Mutating a nanobody against a DUF4430 domain

The target is a DUF4430 domain-containing protein from Entelegynae, a large group of spiders, and the sequence used here may be just one domain of it. Its site combines strands and loops, with aromatic side chains lying near the C-terminal tail. The binder is a nanobody of 122 residues. All structures and binding effects described here come from computational prediction, not from laboratory experiments.

Target sequence: MRVQYSLNIGDEKDIVHTIFLRVPGNITVFEVMQLAQDADAKYKFQGKKMREQLLIYDIAGITNDFEDGKFWLLYVGKDAESMRYTNESPDKIALQDGTHIVMWYKKAHI

Starting nanobody: QVQLQESGGGLVQAGGSLRLSCAKSGRDSSIAVMGWFRQAPGKEREFVAAILWGQDFTNYADSVKGRFTILRDKGMNTAYLQMNSLEPEDTAVYYCAAAEEVRLRRSEADFWGQGTQVTVSS

Backbone model:
């Protein structure tokens, strides 16, 4: 199964990193993130269990900023035009061949 | 398609409390932000409160800080607005709003409820 995993950093995608992986079937977004960090330290992340969700709060040394309202936000899609935000826990999101995964560090303008 | 249904509006005396509910139905994974706006007669619709769905980061209009609290249920289907220490100036139609993007502005909300009337008497 082929997946694409990108880190987008900044509201205007000031920095973008992309890794392409061949992964086993029956794998979640969380497991792809683990495989990516094992392959390239740029994808190193930290998460914690909060209530019934796994929260990813740090990737590449960039930490969620509650004071400024900046967070690592998860987007999933079959291609660039179908990317959509999801609030599902990454360990519960199953993937299909060709899935695009984006973790996007950006300001929540609420 | 996401649909929003408000409830809990009504008549209350100044100093009282009221809780509004907004039930979300339809597709579950598409909403990033939920919030509340209000519109008093003769005024523009104004922001009241918003919550980033899942992260529980919140923001409030200055006029309601300390009196209003936005909450969500654990099932991620309902947002609440707890309104305490109500004043006559809080009288308005209250609208639930939601967005699929991680921002919520009056002109950029993707979904709106039909509104529920809140009336605060002296």

Residues are numbered sequentially along each chain, not by an antibody scheme. In the starting model, the nanobody's V33, A50, F57 and N59 gather around the target's last residue, I110, while its L52, Q55 and F57 meet the target's F71. CDR3 runs along the tail, and CDR1 reaches the target's Y85. Each candidate adds one mutation to the running best, initially the starting nanobody, and is compared with it.

The first candidate changes F to M at position 57, in CDR2, and is expected to be a weaker binder. The phenylalanine lies against the target's F66, G69, F71 and I110, whereas the methionine version cannot be placed reliably on the target. Methionine is hydrophobic too, but a flexible chain probably fills this aromatic patch less well than a flat ring.

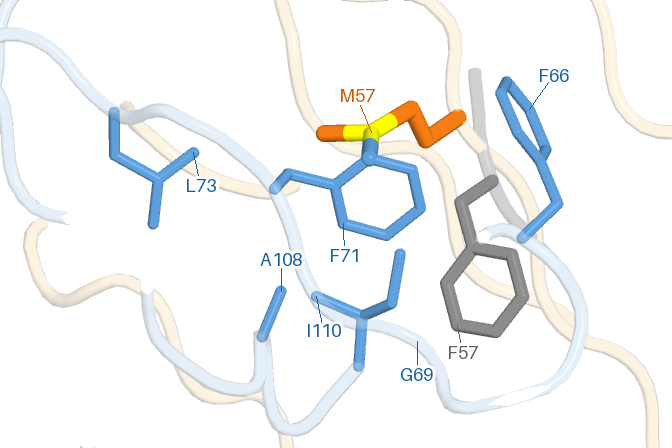
F to M at position 57 near the target's F66, F71 and I110, with the old side chain gray, the new one orange and target residues blue. In every panel, a dashed line is a polar contact in that particular model; some don't hold up in repeat predictions, and the text doesn't count them.

Changing I to F at position 51, also in CDR2, is predicted to be neutral. Either side chain only grazes the target's I110, so the larger one seems to have little to offer. The salt bridge from the nanobody's E100 to the target's R84 disappears without an evident penalty. I51 stays.

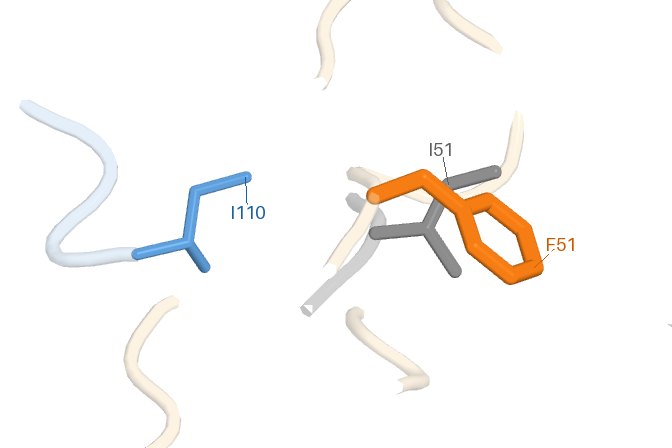
I to F at position 51, beside the target's I110.

With V to W at position 33, in CDR1, the candidate ranks far lower. Valine sits against the target's I110, and with tryptophan no trustworthy complex emerges. The likely reason is crowding, as the large indole would need space that the target's tail occupies.

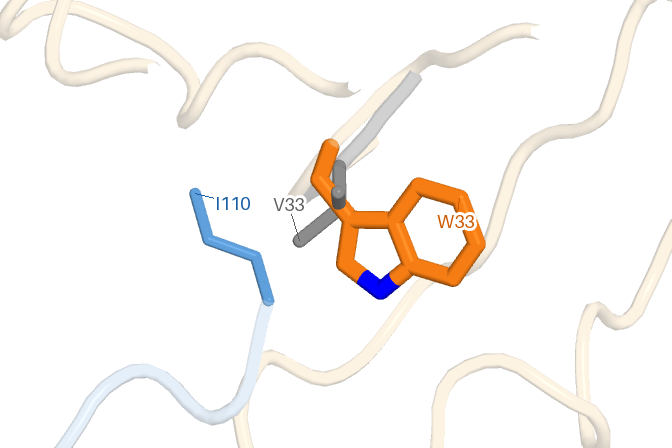
V to W at position 33 by the target's I110, with the variant laid onto the earlier design's pose.

Back in CDR2, L to P at position 52 is predicted to be strongly deleterious. Leucine touches the target's F71 and A108, while the proline variant has no dependable binding pose. Proline shortens the hydrophobic reach, removes a backbone NH and restricts the backbone, any of which could upset this loop.

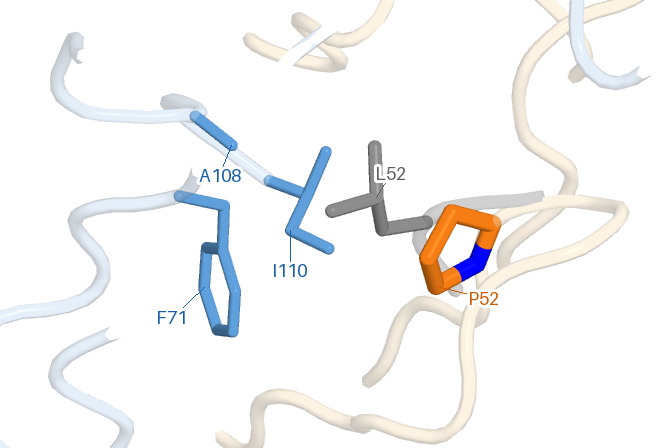
L to P at position 52, with the target's F71, A108 and I110.

A candidate with V to W at position 102, in CDR3, is expected to be a much weaker binder. Valine nestles against the target's L73 and A108, and its backbone hydrogen-bonds to that of the target's H109. With tryptophan, the placement becomes uncertain. The space is probably too tight for so much bulk.

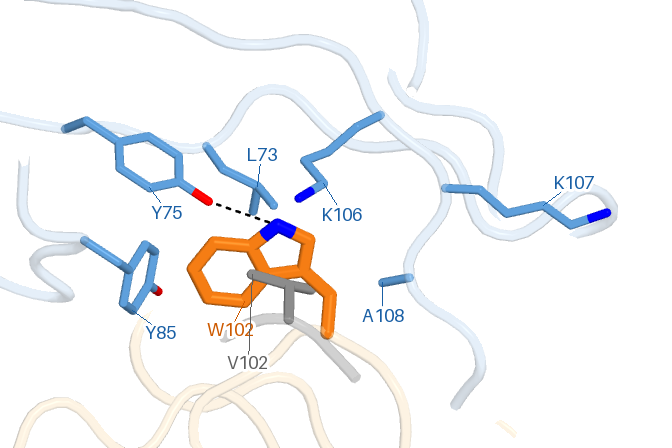
V to W at position 102, among the target's L73, Y75, Y85 and A108.

Next comes E to R at position 100, in CDR3, which is predicted to be beneficial. Glutamate forms a salt bridge with the target's R84, whereas arginine merely brushes the target's Y85. Elsewhere, the nanobody's S29 gains a hydrogen bond to the target's T86, and its L52 loses contact with the target's A108. The local contacts do not explain the gain, though a small shift that seats CDR1 better might. This candidate becomes the running best, and R100 is carried forward.

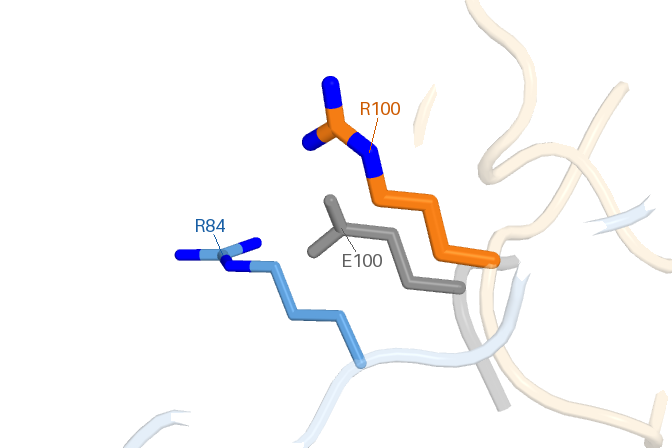
E to R at position 100, near the target's R84.

On that background, V to I at position 102 ranks lower. Isoleucine keeps the contacts with the target's L73 and A108 and reaches its Y85, but the backbone bond to its H109 is gone. The nanobody's S29, F57 and R103 also lose their links to the target's T86, A108 and H109, respectively. Even one extra carbon appears to push CDR3 out of alignment with the tail.

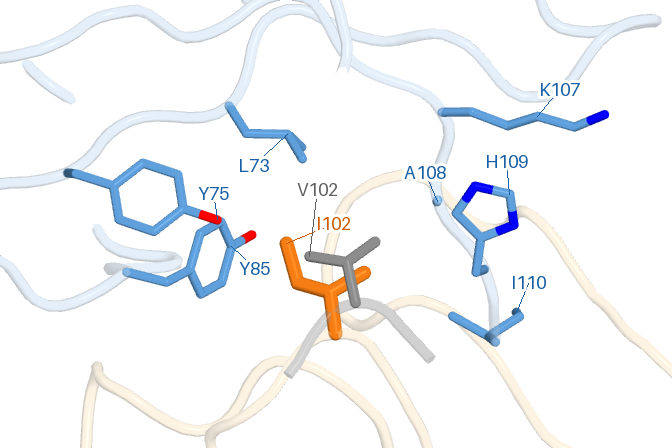
V to I at position 102, with the target's L73, Y85, A108 and H109.

The mutation Q to W at position 55, in CDR2, is predicted to be deleterious. Glutamine rests against the target's F71, and tryptophan spreads further, over the target's L55, I56, Y57, N64 and F66 as well. The nanobody's L52 and W53 also pick up contacts with the target's A108 and N87. None of this accounts for the decline, a reminder that a broader interface need not be a better one.

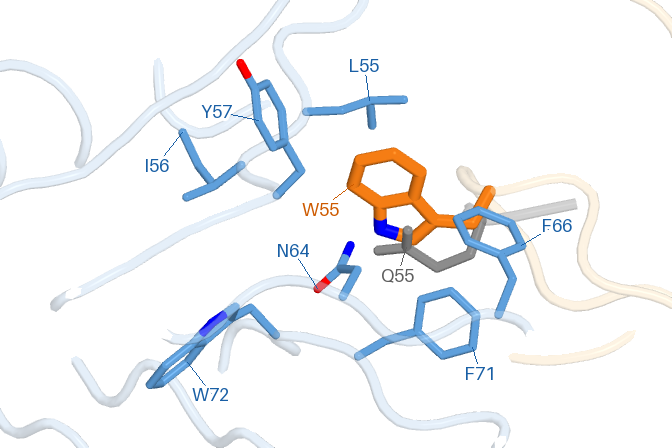
Q to W at position 55, with target residues including L55, Y57, F66 and F71.

Replacing L with W at position 104, in CDR3, gives a candidate expected to be a weaker binder. Leucine contributes through a hydrogen bond between its backbone and that of the target's H109. Tryptophan preserves the bond and adds contact with the target's I110, while the nanobody's L52 regains the target's A108. The contacts leave the loss unexplained, although a bulky ring may be awkward beside the tail.

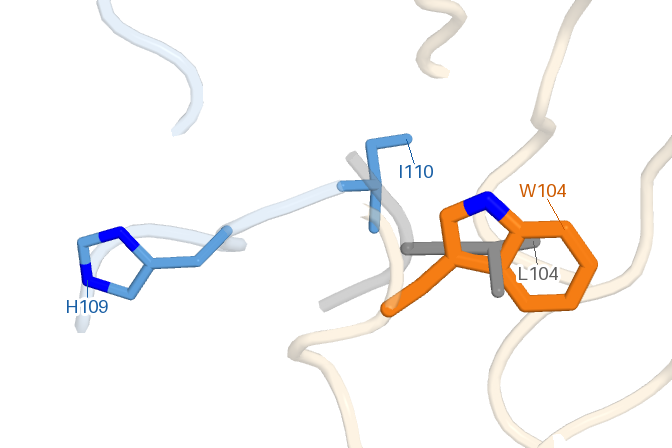
L to W at position 104, next to the target's H109 and I110.

The candidate with V to Q at position 102 ranks lower. Glutamine retains valine's contacts and adds hydrogen bonds to the target's Y75 and, backbone to backbone, its I110. However, the nanobody's L104 loses its bond to the target's H109, and its S29 loses the one to the target's T86. As with isoleucine, a side chain larger than valine seems to disturb the surrounding fit.

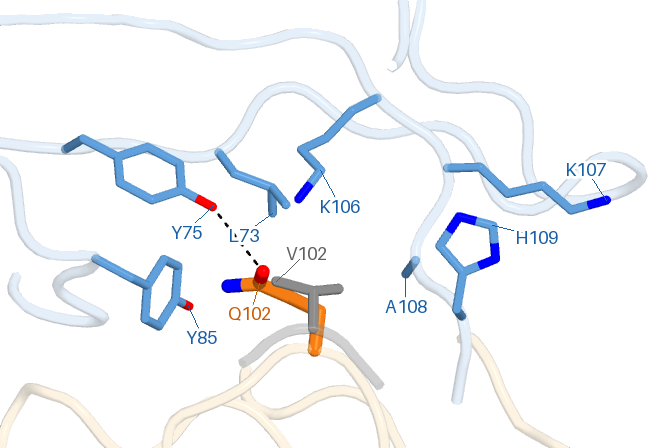
V to Q at position 102, among the target's L73, Y75, A108 and H109.

Further along CDR3, R to T at position 105 is predicted to be neutral. Arginine leans on the target's I110 and hydrogen-bonds to its backbone, while the shorter threonine makes no lasting contact. The nanobody's V102 newly touches the target's K106. Either that compensates or the arginine contributes little. The running best keeps R105.

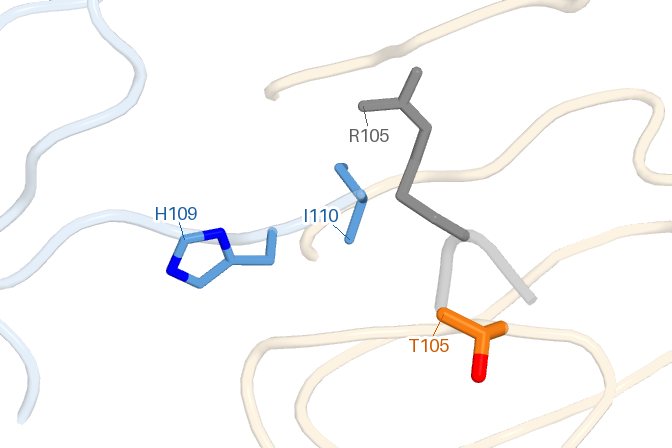
R to T at position 105, near the target's H109 and I110.

With W to L at position 53, in CDR2, the candidate is expected to be a stronger binder. In the running best, tryptophan has only a glancing contact with the target's N87, and the same is true of leucine. The new contacts arise in the nanobody's framework, where K74 meets the target's E52 and M76 meets the target's Q53. Removing bulk plausibly lets this flank settle closer. The running best now carries both L53 and R100.

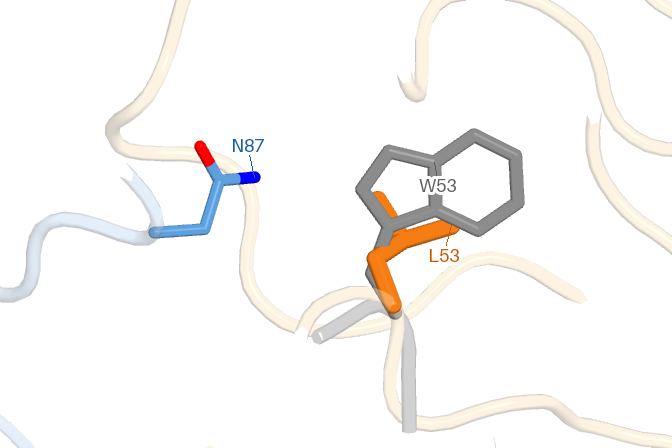
W to L at position 53, beside the target's N87.

Tried on this new background, Q to W at position 55 ranks about level. Tryptophan again extends from the target's F71 across the neighboring patch, and now hydrogen-bonds to the backbone of the target's W72, but the nanobody's M76 loses the target's Q53. A mutation's predicted effect can evidently depend on its neighbors, though this one helps in neither setting. Q55 is retained.

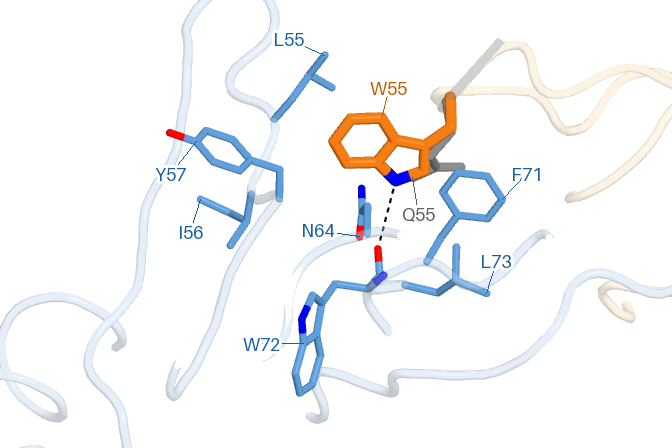
Q to W at position 55, with target residues including Y57, N64, F71 and W72.

In CDR1, A to L at position 32 is predicted to be strongly deleterious. Both residues touch the target's Y85. With leucine, however, the nanobody's I31 loses a backbone hydrogen bond to the target's N87 and its V102 leaves the target's L73, although its Q55 gains a bond to the backbone of the target's W72. The larger side chain probably acts as a wedge between the proteins.

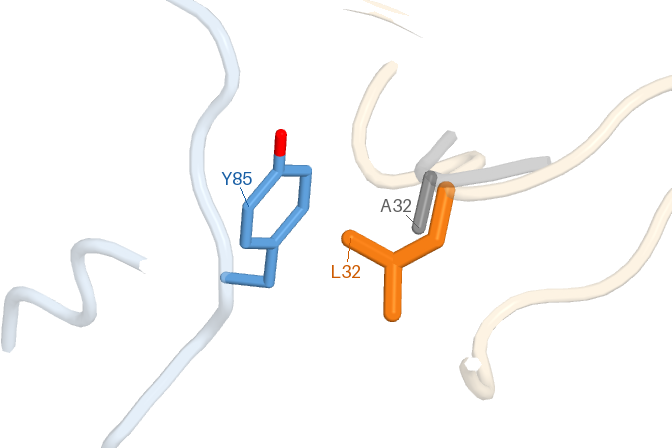
A to L at position 32, against the target's Y85.

A candidate with A to R at position 32 ranks far lower. Alanine's contact with the target's Y85 gives way to a complex that cannot be modelled with confidence. Arginine adds charge as well as length, but since uncharged leucine also fares badly, size is the simpler explanation.

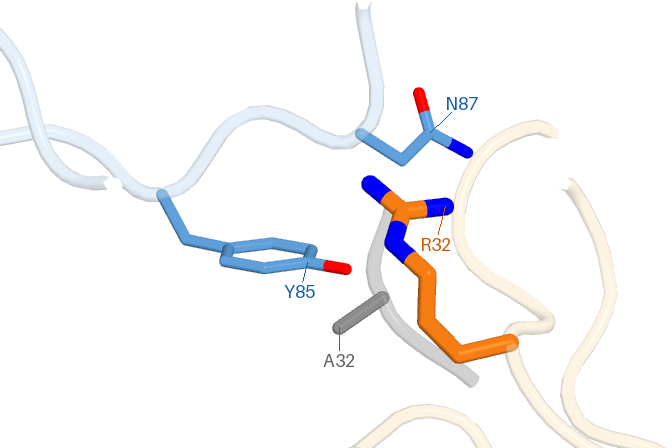
A to R at position 32, near the target's Y85 and N87.

The mutation S to T at position 29, in CDR1, is predicted to be neutral. Both residues hydrogen-bond to the target's T86, pair with the backbone of its N87 and touch its E88. Threonine keeps the hydroxyl, and there is apparently room for its extra methyl. S29 remains.

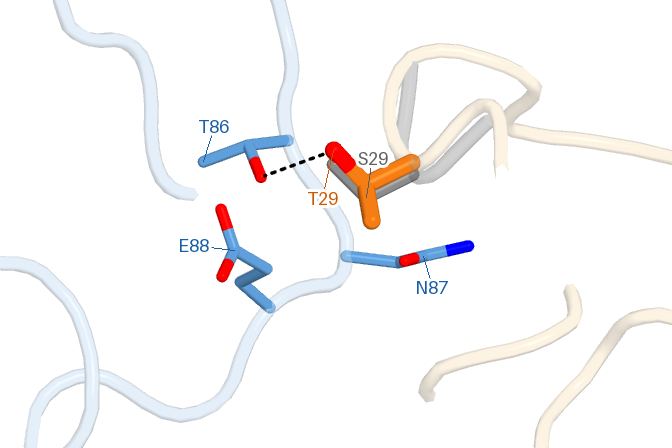
S to T at position 29, with the target's T86, N87 and E88.

Changing L to Y at position 104 yields a candidate expected to be a weaker binder. Leucine's backbone bond to the target's H109 is lost, and the nanobody adopts a different pose, with tyrosine against the target's W104. Together with the tryptophan result, this suggests that aromatic rings suit the position less well than leucine does.

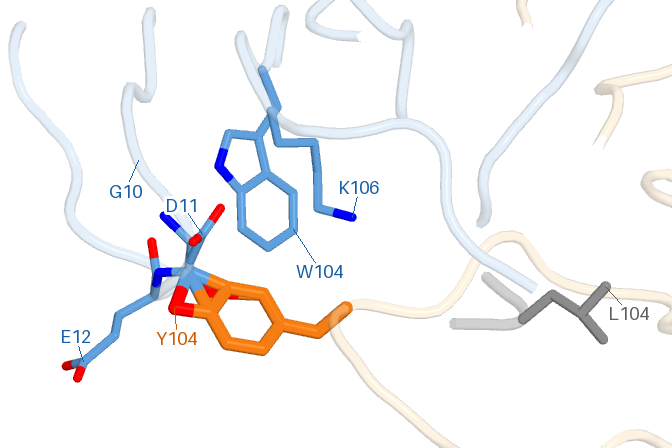
L to Y at position 104 near the target's W104 and K106, with the old binder laid onto the new pose.

The best design overall carries E to R at position 100 and W to L at position 53. It is expected to be a much stronger binder than the starting nanobody, and its interface is predicted with confidence.

Final nanobody: QVQLQESGGGLVQAGGSLRLSCAKSGRDSSIAVMGWFRQAPGKEREFVAAILLGQDFTNYADSVKGRFTILRDKGMNTAYLQMNSLEPEDTAVYYCAAAREVRLRRSEADFWGQGTQVTVSS

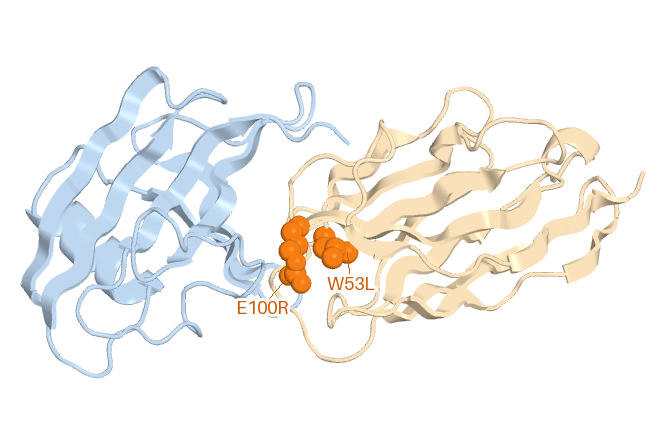
The whole final complex, with the target pale blue, the binder pale orange and the side chains that differ from the start as orange spheres.

For this target, the predictions favor a close fit around the C-terminal tail and the nearby aromatic residues. On the nanobody, that means a phenylalanine ring at 57 against the target's F66 and F71, leucine at 52 beside the target's F71, and compact V33 joining A50 and N59 around the target's I110. Valine at 102 and leucine at 104 keep CDR3 paired with the backbone of the target's H109. Along the target's loop from Y85 to E88, the predictions favor alanine at 32 and a small hydroxyl residue at 29.

At the edges, they favor leucine over tryptophan at 53, and arginine over glutamate at 100 even though the target's R84 carries the same charge. Positions 51 and 105 tolerate the substitutions tried. The changes to avoid, by these predictions, are added bulk at 32, 33 or 102, proline at 52, methionine at 57 and aromatic rings at 104. Tryptophan at 55 brings no predicted benefit despite its wider reach, so extra contacts alone are a poor reason to keep a mutation.